# Swapping residues in a nanobody against YtrA

The target is the HTH-type transcriptional repressor YtrA from Bacillota.

Target sequence: MQLKDQIKCAIATGRLRPGEQLPTVRQLAVELRINPNTVSRVYSELEREGLLATRQGKGSFVQEKNVVSPALPVLEKLIDDLLVRALELGFSIDQVMDILQKKVKEAEPIGPEKGKRE

Starting nanobody, numbered sequentially: QVQLQESGGGLVQPGGSLRLSCAASGRLSGILSVSWFRQAPGKEREFVAVAGWRFGIAFYADSVQGRFTVSRDDAKNTVYLQMNSLKPEDTAVYYCAILRRVSDDDLYEYWGQGTQVTVSS

Predicted structure:
């Protein structure tokens, strides 16, 4: 599901921060020119996965995490495996970091105004 | 009044890359999203990509997902479409469009004039 992946990417890259409010289902559907039912389903799926939380009367928010996640060891292992594989392919750690920086920048959508709200 | 000017089109071989630019000027308050569309000869205009202005969430047509990326440079009021792994099927005139809220109830859509992309062996 592309929309789901794009929201996950925005969270992972920090464009949507923990505790930040997402656009409403209606707002996002208008912005992206997509069916509101699709947006609603994606928000529900992300909530079940623990990435979003609904605050009654307030909407949907990026889940706040204030303790070390149980998934941290899984992520650390994936990164270790990445580094081992990169060295096997002949890349230095510096080259890996450069590639990661480029991919993070390429994944960013159009973001909010720099240094200003609204 | 919003003016949009696309640039960056051209002739490229299959597998190649191009980056299209959409420079925006005029009254730019109230922008909700920026979109890219394309129209091949004899076909209807089709959606390519959209990105929300305020929240930065993007959405792509299935045919371009993973190959095209929307980005922007706030200092230049310019939106980009990075097109990688181009195929002959990507040949079209590419348009950018802005959806702008001018009042609580009024949404206006503004279009550029288009830039030609040709992918041929």
């Amino acid at each position: 599901m592309q929309l789901k992946d794009q929201i996950k990417c925005a969270i992972a890259t920090g464009r949507l921060r923990p505790g930040e409010q997402l656009p409403t289902v209606r707002q996002l559907a208008v912005e992206l020119r997509i069916n509101p039912n699709t947006v609603s389903r994606v928000y529900s799926e992300l909530e079940r996965e623990g990435l979003l939380a609904t605050r009654q009367g307030k909407g949907s928010f990026v889940q706040e995490k204030n303790v070390v996640s149980p998934a941290l060891p899984v992520l650390e292992k994936l990164i270790d495996d990445l580094l081992v594989r990169a060295l096997e392919l002949g890349f230095s750690i510096d080259q890996v970091m450069d590639i990661l920086q480029k991919k993070v920048k390429e994944a960013e959508p159009i973001g909010p105004e720099k240094g200003k709200r609204e | 009044q919003v003016q949009l000017q696309e640039s960056g089109g051209g002739l490229v071989q299959p597998g190649g890359s191009l980056r299209l630019s959409c420079a925006a000027s005029g009254r730019l308050s109230g922008i909700l999203s920026v979109s890219w569309f394309r129209q091949a000869p004899g076909k209807e205009r089709e959606f390519v990509a959209v990105a929300g202005w305020r929240f930065g969430i993007a959405f792509y047509a299935d045919s371009v997902q993973g190959r095209f990326t929307v980005s922007r440079d706030d200092a230049k009021n310019t939106v980009y479409l990075q097109m990688n792994s181009l195929k002959p099927e990507d040949t079209a005139v590419y348009y950018c469009a802005i959806l702008r809220r001018v009042s609580d109830d009024d949404l206006y859509e503004y279009w550029g004039q288009g830039t030609q992309v040709t992918v041929s062996s």

All structures and binding effects here are predicted by computation, not measured in a laboratory.

1. The first mutant is V34Y/A51L/A58Q/L99D. In the starting parent, Val34 and Ala51 touch target Ile110, Ala58 grazes target Gln2 and Gln6, and Leu99 rests against target Val30. Computed binding goes down, and no reliable complex emerges. Crowding near Ile110 or a charge beside Val30 could be responsible.

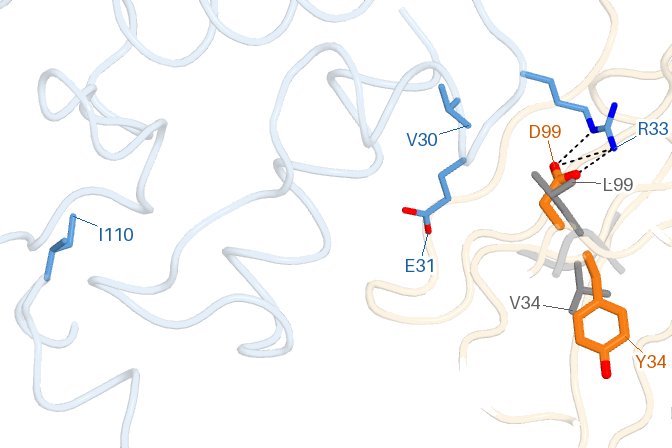
L99D and V34Y appear with target Val30, Glu31, Arg33 and Ile110, with old side chains gray, new ones orange and target residues blue. These views use one predicted model apiece and draw its polar contacts as dashes; a bond that most other predictions lack is treated as absent in the text.

2. R54T/A58T alters the CDR2 loop, where Arg54 brushes target Gly111 and Pro112, and Ala58 brushes target Gln2 and Gln6. The mutant is predicted to bind better and becomes the parent. The nanobody shifts: Thr54 meets target Pro23 and hydrogen-bonds to target Glu31, while the backbones of Trp53, Phe55 and Thr58 bond to target Glu31, Arg15 and Gln6, respectively. The reseated loop probably explains the gain, though neither swap can be credited alone.

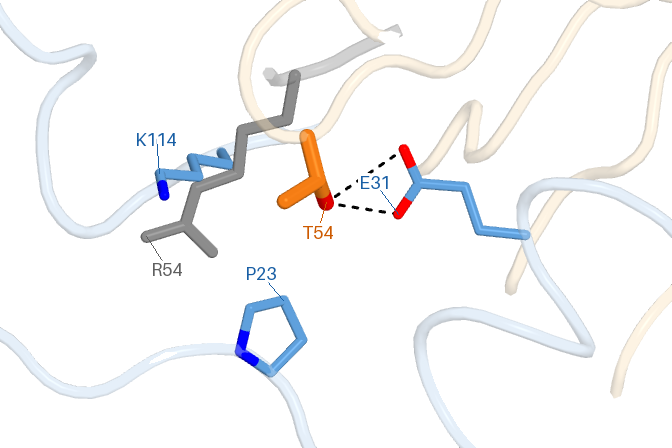
R54T is shown with target Pro23, Glu31 and Lys114, the old binder overlaid on the new pose.

3. F55R replaces a CDR2 residue that lies against target Leu16 and Pro23 and bonds through its backbone to target Arg15. The calculation strongly disfavors it and finds no dependable binding mode. A charged side chain likely suits this nonpolar patch poorly.

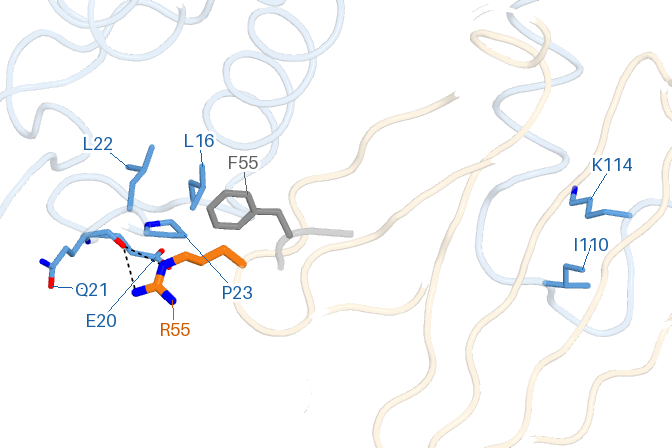
F55R is shown with target residues including Leu16, Glu20 and Pro23.

4. L28Q changes a CDR1 leucine with no lasting target contact. The swap is predicted to be neutral and is not kept. Glutamine finds no partner either, which probably explains the indifference, although binder Ile57 loses touch with the target's own Leu28.

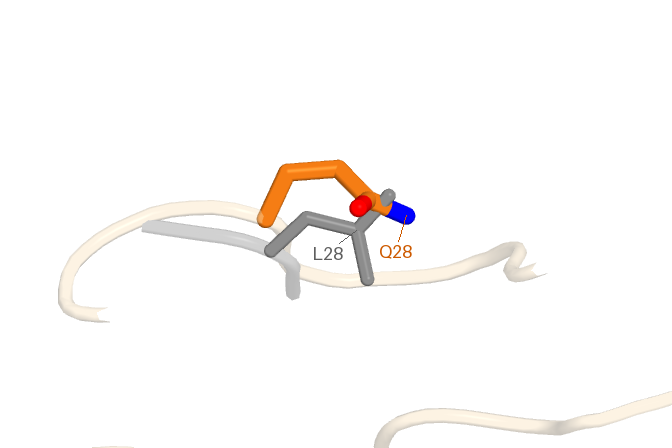
L28Q is shown in overlay, with no target residue close enough to draw.

5. L99F puts a ring in CDR3, where leucine touches target Val30. Computed binding is about the same, so the parent stays. Phe99 reaches target Arg33 as well as Val30, but the nanobody moves, separating its Ser35 and Phe37 from Arg33 and its Ser33 from target Glu31. Gains and losses seem to cancel.

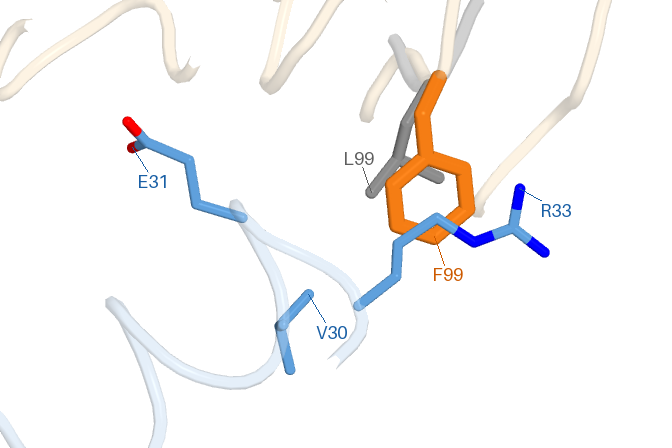
L99F appears beside target Val30, Glu31 and Arg33.

6. S29D/I31S changes two CDR1 residues that lack steady target partners. The calculation shows no real preference, and the parent is retained. Some CDR2 contacts rearrange, but neither new residue engages the target, so both probably remain outside the interface.

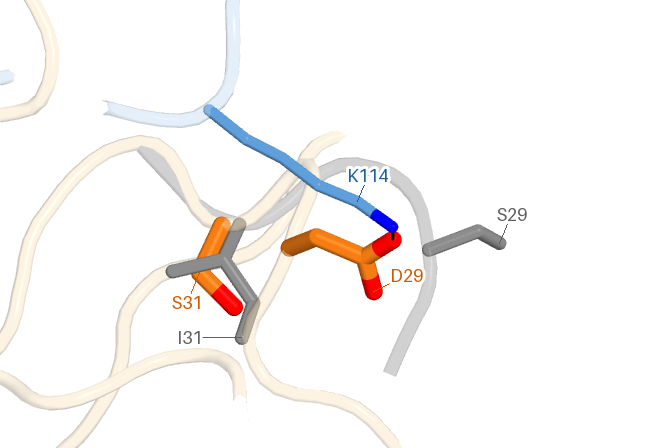
S29D and I31S are shown in overlay with target Lys114.

7. V50F/T54Y/F59H/E109W alters four contact residues. Val50 touches target Leu32, Thr54 meets target Pro23 and Glu31, Phe59 covers target Gln2 and Ile34, and Glu109 forms a salt bridge with target Arg33. The mutant is predicted to bind far worse and cannot be placed reliably. Added bulk and the loss of the charge pair are both plausible causes.

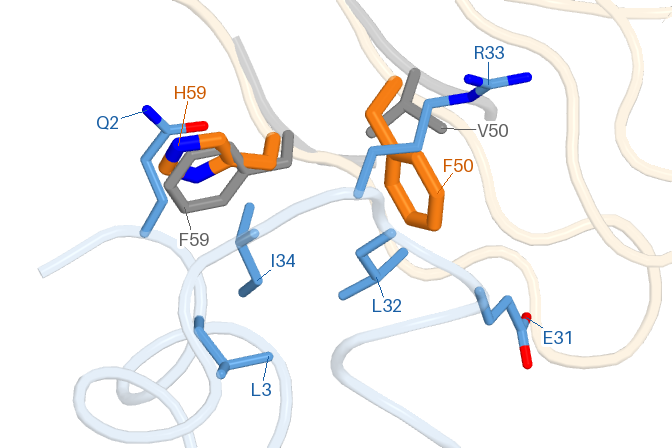
F59H and V50F are overlaid on the parent's pose near target Gln2, Leu32 and Ile34.

8. Next comes L32A/T54D/T58V/F59Y. Binder Leu32 skims target Val30 and Glu31, Thr54 bonds to Glu31, Thr58 bonds to target Gln6, and Phe59 touches target Gln2 and Ile34. Computed binding drops. Ala32 meets Glu31, and Val58 and Tyr59 preserve their predecessors' contacts, but Asp54 disengages. Repulsion between this aspartate and target Glu31 is a reasonable suspect, though the swap is not tested alone.

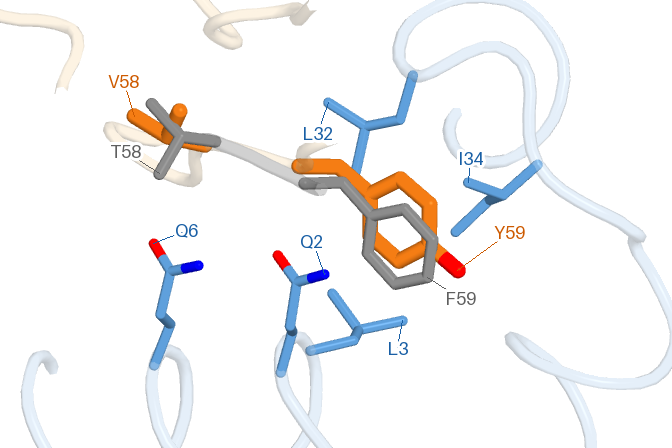
F59Y and T58V appear with target residues including Gln2, Gln6 and Ile34.

9. G56D/F59K introduces two charges into CDR2, where Gly56 lightly contacts target Gln6 and Ile110, and Phe59 leans on target Gln2 and Ile34. The pair is predicted to be highly deleterious, leaving no trustworthy complex. The loop may need glycine's small size and flexibility, and lysine may be a poor partner for Ile34.

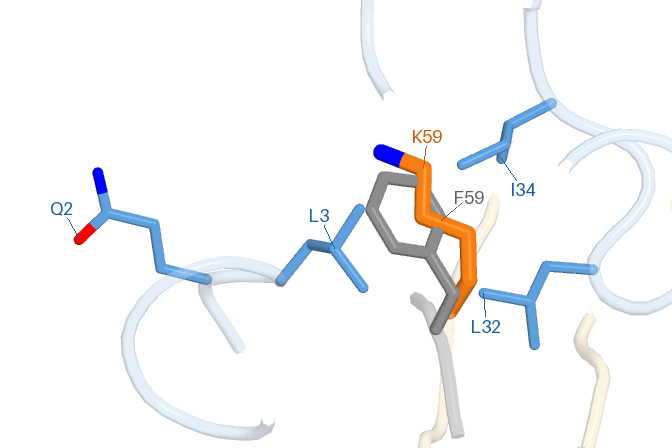
F59K is shown with target Gln2, Leu3, Leu32 and Ile34.

10. G30A/G52P/F59Y/A97L spans all three CDRs. Gly30 has no steady partner, Gly52 grazes target Glu31 and Leu32, Phe59 touches target Gln2 and Ile34, and Ala97 just reaches target Arg33. Computed binding falls sharply, and the arrangement becomes uncertain. Since Tyr59 holds its contacts in mutant 8, backbone strain from proline or crowding from leucine seems the likelier cause.

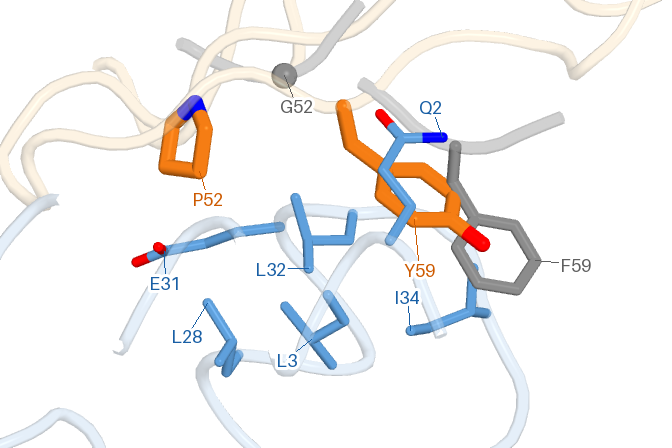
F59Y and G52P appear with target residues including Glu31, Leu32 and Ile34.

11. L32R/F55T/T58P/F59Y replaces binder residues that meet, in order, target Val30 and Glu31 (lightly), Leu16 and Pro23, Gln6, and Gln2 and Ile34. The calculation heavily disfavors the mutant and settles on no clear complex. Threonine offers less nonpolar surface than phenylalanine, and proline, lacking a backbone NH, may disrupt the bond to Gln6.

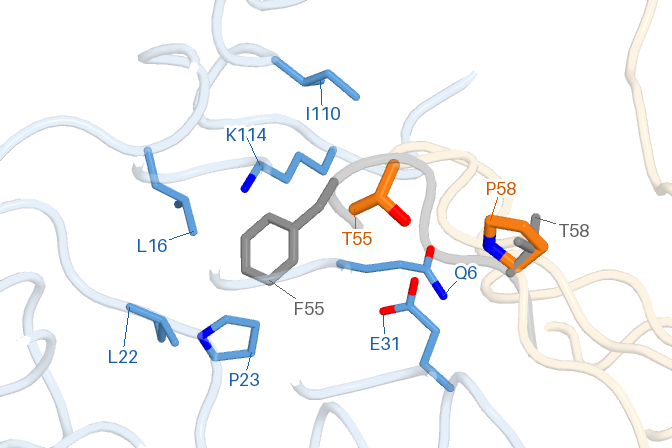
F55T and T58P are overlaid on the parent's pose near target Gln6, Leu16 and Pro23.

12. G30M adds a side chain at a CDR1 position with no persistent contact. Computed binding hardly changes, and the swap is dropped. The nanobody shifts, but methionine gains no steady partner and so presumably contributes little.

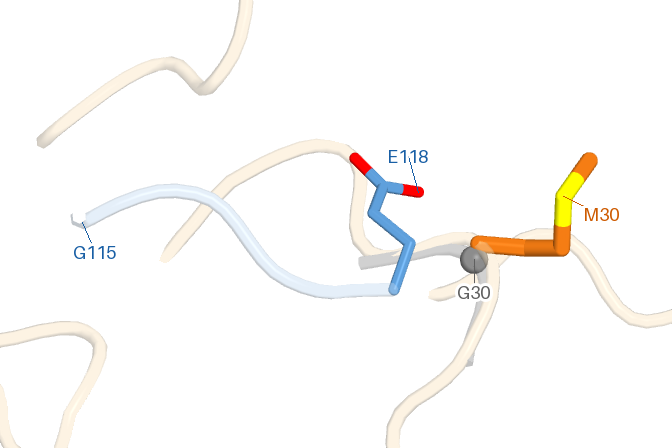
G30M is shown with target Gly115 and Glu118.

13. F55L exchanges the ring against target Leu16 and Pro23 for a smaller, branched side chain. Computed binding goes up, making this the new parent. Leu55 loses the backbone bond to target Arg15 but keeps both nonpolar contacts and takes over target Leu28 from binder Ile57, which now reaches target Gln6 and Ile7. Leucine probably lets the loop settle more snugly while keeping the patch hydrophobic.

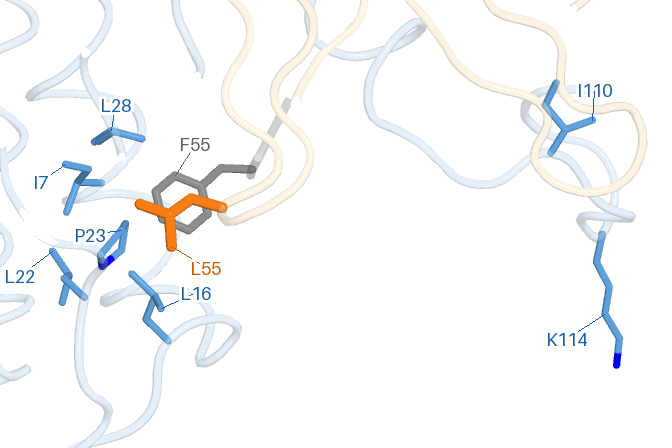
F55L appears with target residues including Ile7, Leu16, Pro23 and Leu28.

14. T54R/L55F/I57F/T58K reworks CDR2. Thr54 bonds to target Glu31, Leu55 fills the patch just described, Ile57 touches target Leu3, Gln6, Ile7 and Leu32, and Thr58 bonds to Gln6. The mutant is predicted to bind worse. Arg54 only grazes Glu31 and Phe55 retains only target Pro23, whereas Phe57 and Lys58 preserve the old contacts. The two reversions therefore look like the main cost.

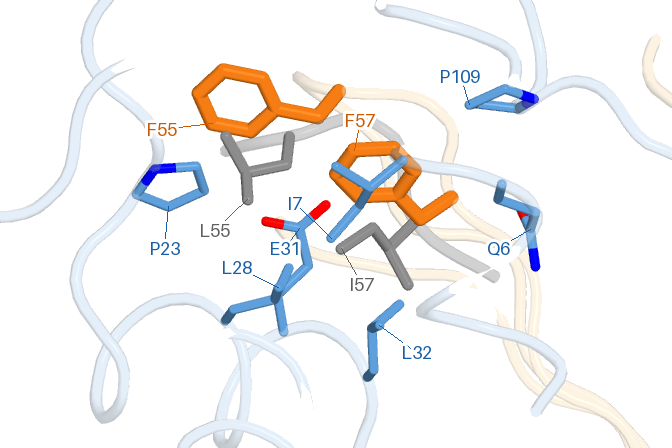
I57F and L55F appear with target residues including Gln6, Ile7, Pro23 and Leu32.

15. I57F/F59I/L107P/E109D changes CDR2 and CDR3. Ile57 sits against target Leu3, Gln6, Ile7 and Leu32, and Phe59 against target Gln2 and Ile34. Leu107 skims target Val30, and Glu109 pairs with target Arg33. The calculation favors this mutant, which becomes the parent. Phe57 adds target Pro109, Ile59 touches Leu32 and Ile34, Pro107 still skims Val30, and Asp109 keeps the salt bridge. Binder Thr58 gains target Ile110, while Thr54 loses its Glu31 bonds and Pro23 contact. Improved hydrophobic packing may outweigh those losses, but no swap is isolated.

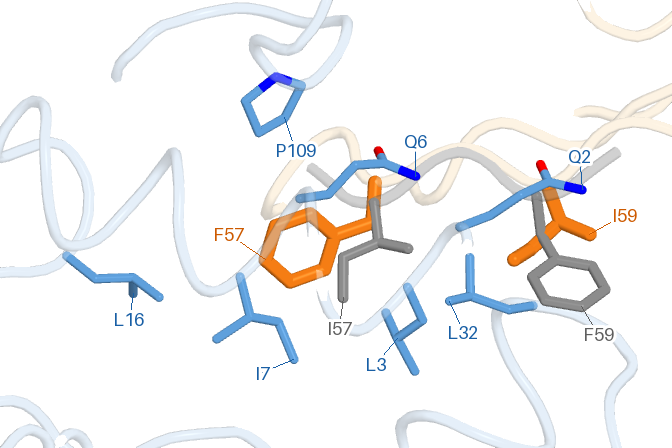
I57F and F59I appear with target residues including Leu3, Ile7, Leu32 and Pro109.

16. T54N replaces a threonine that now only brushes target Glu31. The predicted effect is neutral, so threonine stays. Asn54 grazes target Glu113 and Lys114, and binder Trp53 loses its backbone bond to Glu31. Position 54 apparently contributes little in this parent.

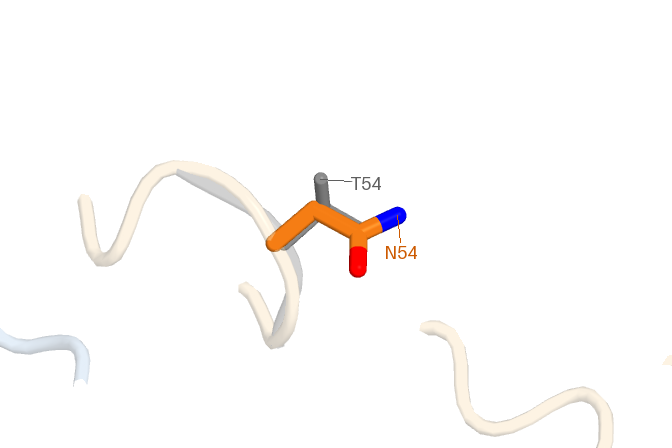
T54N is shown with no target residue near enough to draw.

17. V50E/G52Y/F57L/I59M changes four binder residues around target Leu32, which Val50, Phe57 and Ile59 press against and Gly52 lightly touches. Computed binding goes down steeply, with no credible complex, and the parent stands. Burying a charge at position 50 or forcing a ring into position 52 could disrupt this nonpolar cluster.

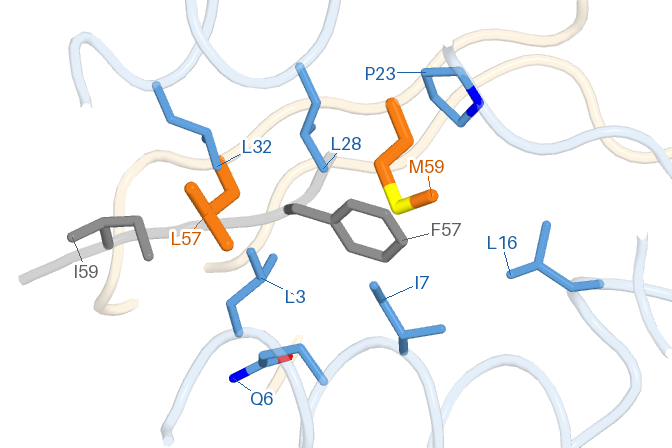
F57L and I59M appear with target residues including Leu3, Ile7 and Leu32.

The best design overall is mutant 15, which carries R54T/F55L/I57F/A58T/F59I/L107P/E109D relative to the start. It is predicted to bind far better than the starting nanobody, with a confidently modelled interface.

Final sequence: QVQLQESGGGLVQPGGSLRLSCAASGRLSGILSVSWFRQAPGKEREFVAVAGWTLGFTIYADSVQGRFTVSRDDAKNTVYLQMNSLKPEDTAVYYCAILRRVSDDDPYDYWGQGTQVTVSS

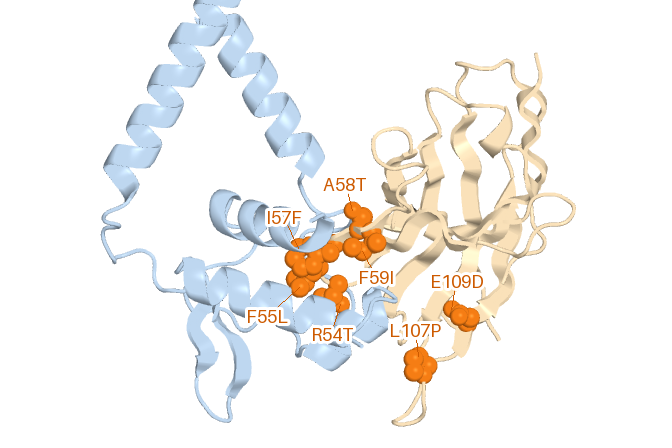
The final complex shows the target in pale blue, the binder in pale orange and the changed side chains as orange spheres.

Against YtrA, the predictions favor a hydrophobic CDR2: leucine at 55 against target Pro23, phenylalanine at 57 against the target's first helix and Leu32, and Val50 and Ile59 around Leu32 and, for Ile59, target Ile34. Of the retained swaps, only F55L is shown to help on its own.

Polar contacts surround this core in the model. Binder Ser33 and Trp53 hydrogen-bond to target Glu31, Thr58 to target Gln6, Tyr60 and Gln65 to target Gln2, and Gly56 to the backbone of target Ile110. In CDR3, a nonpolar residue at 99 covers target Val30, and an acidic one at 109 pairs with target Arg33.

The predictions argue against arginine at binder position 55. Less certainly, because those swaps come in groups, they disfavor charges at 50, 56, 59 and 99, aspartate at 54, proline at 58 and replacing Gly52. The swaps tried at binder positions 28 to 31 leave computed binding essentially unchanged.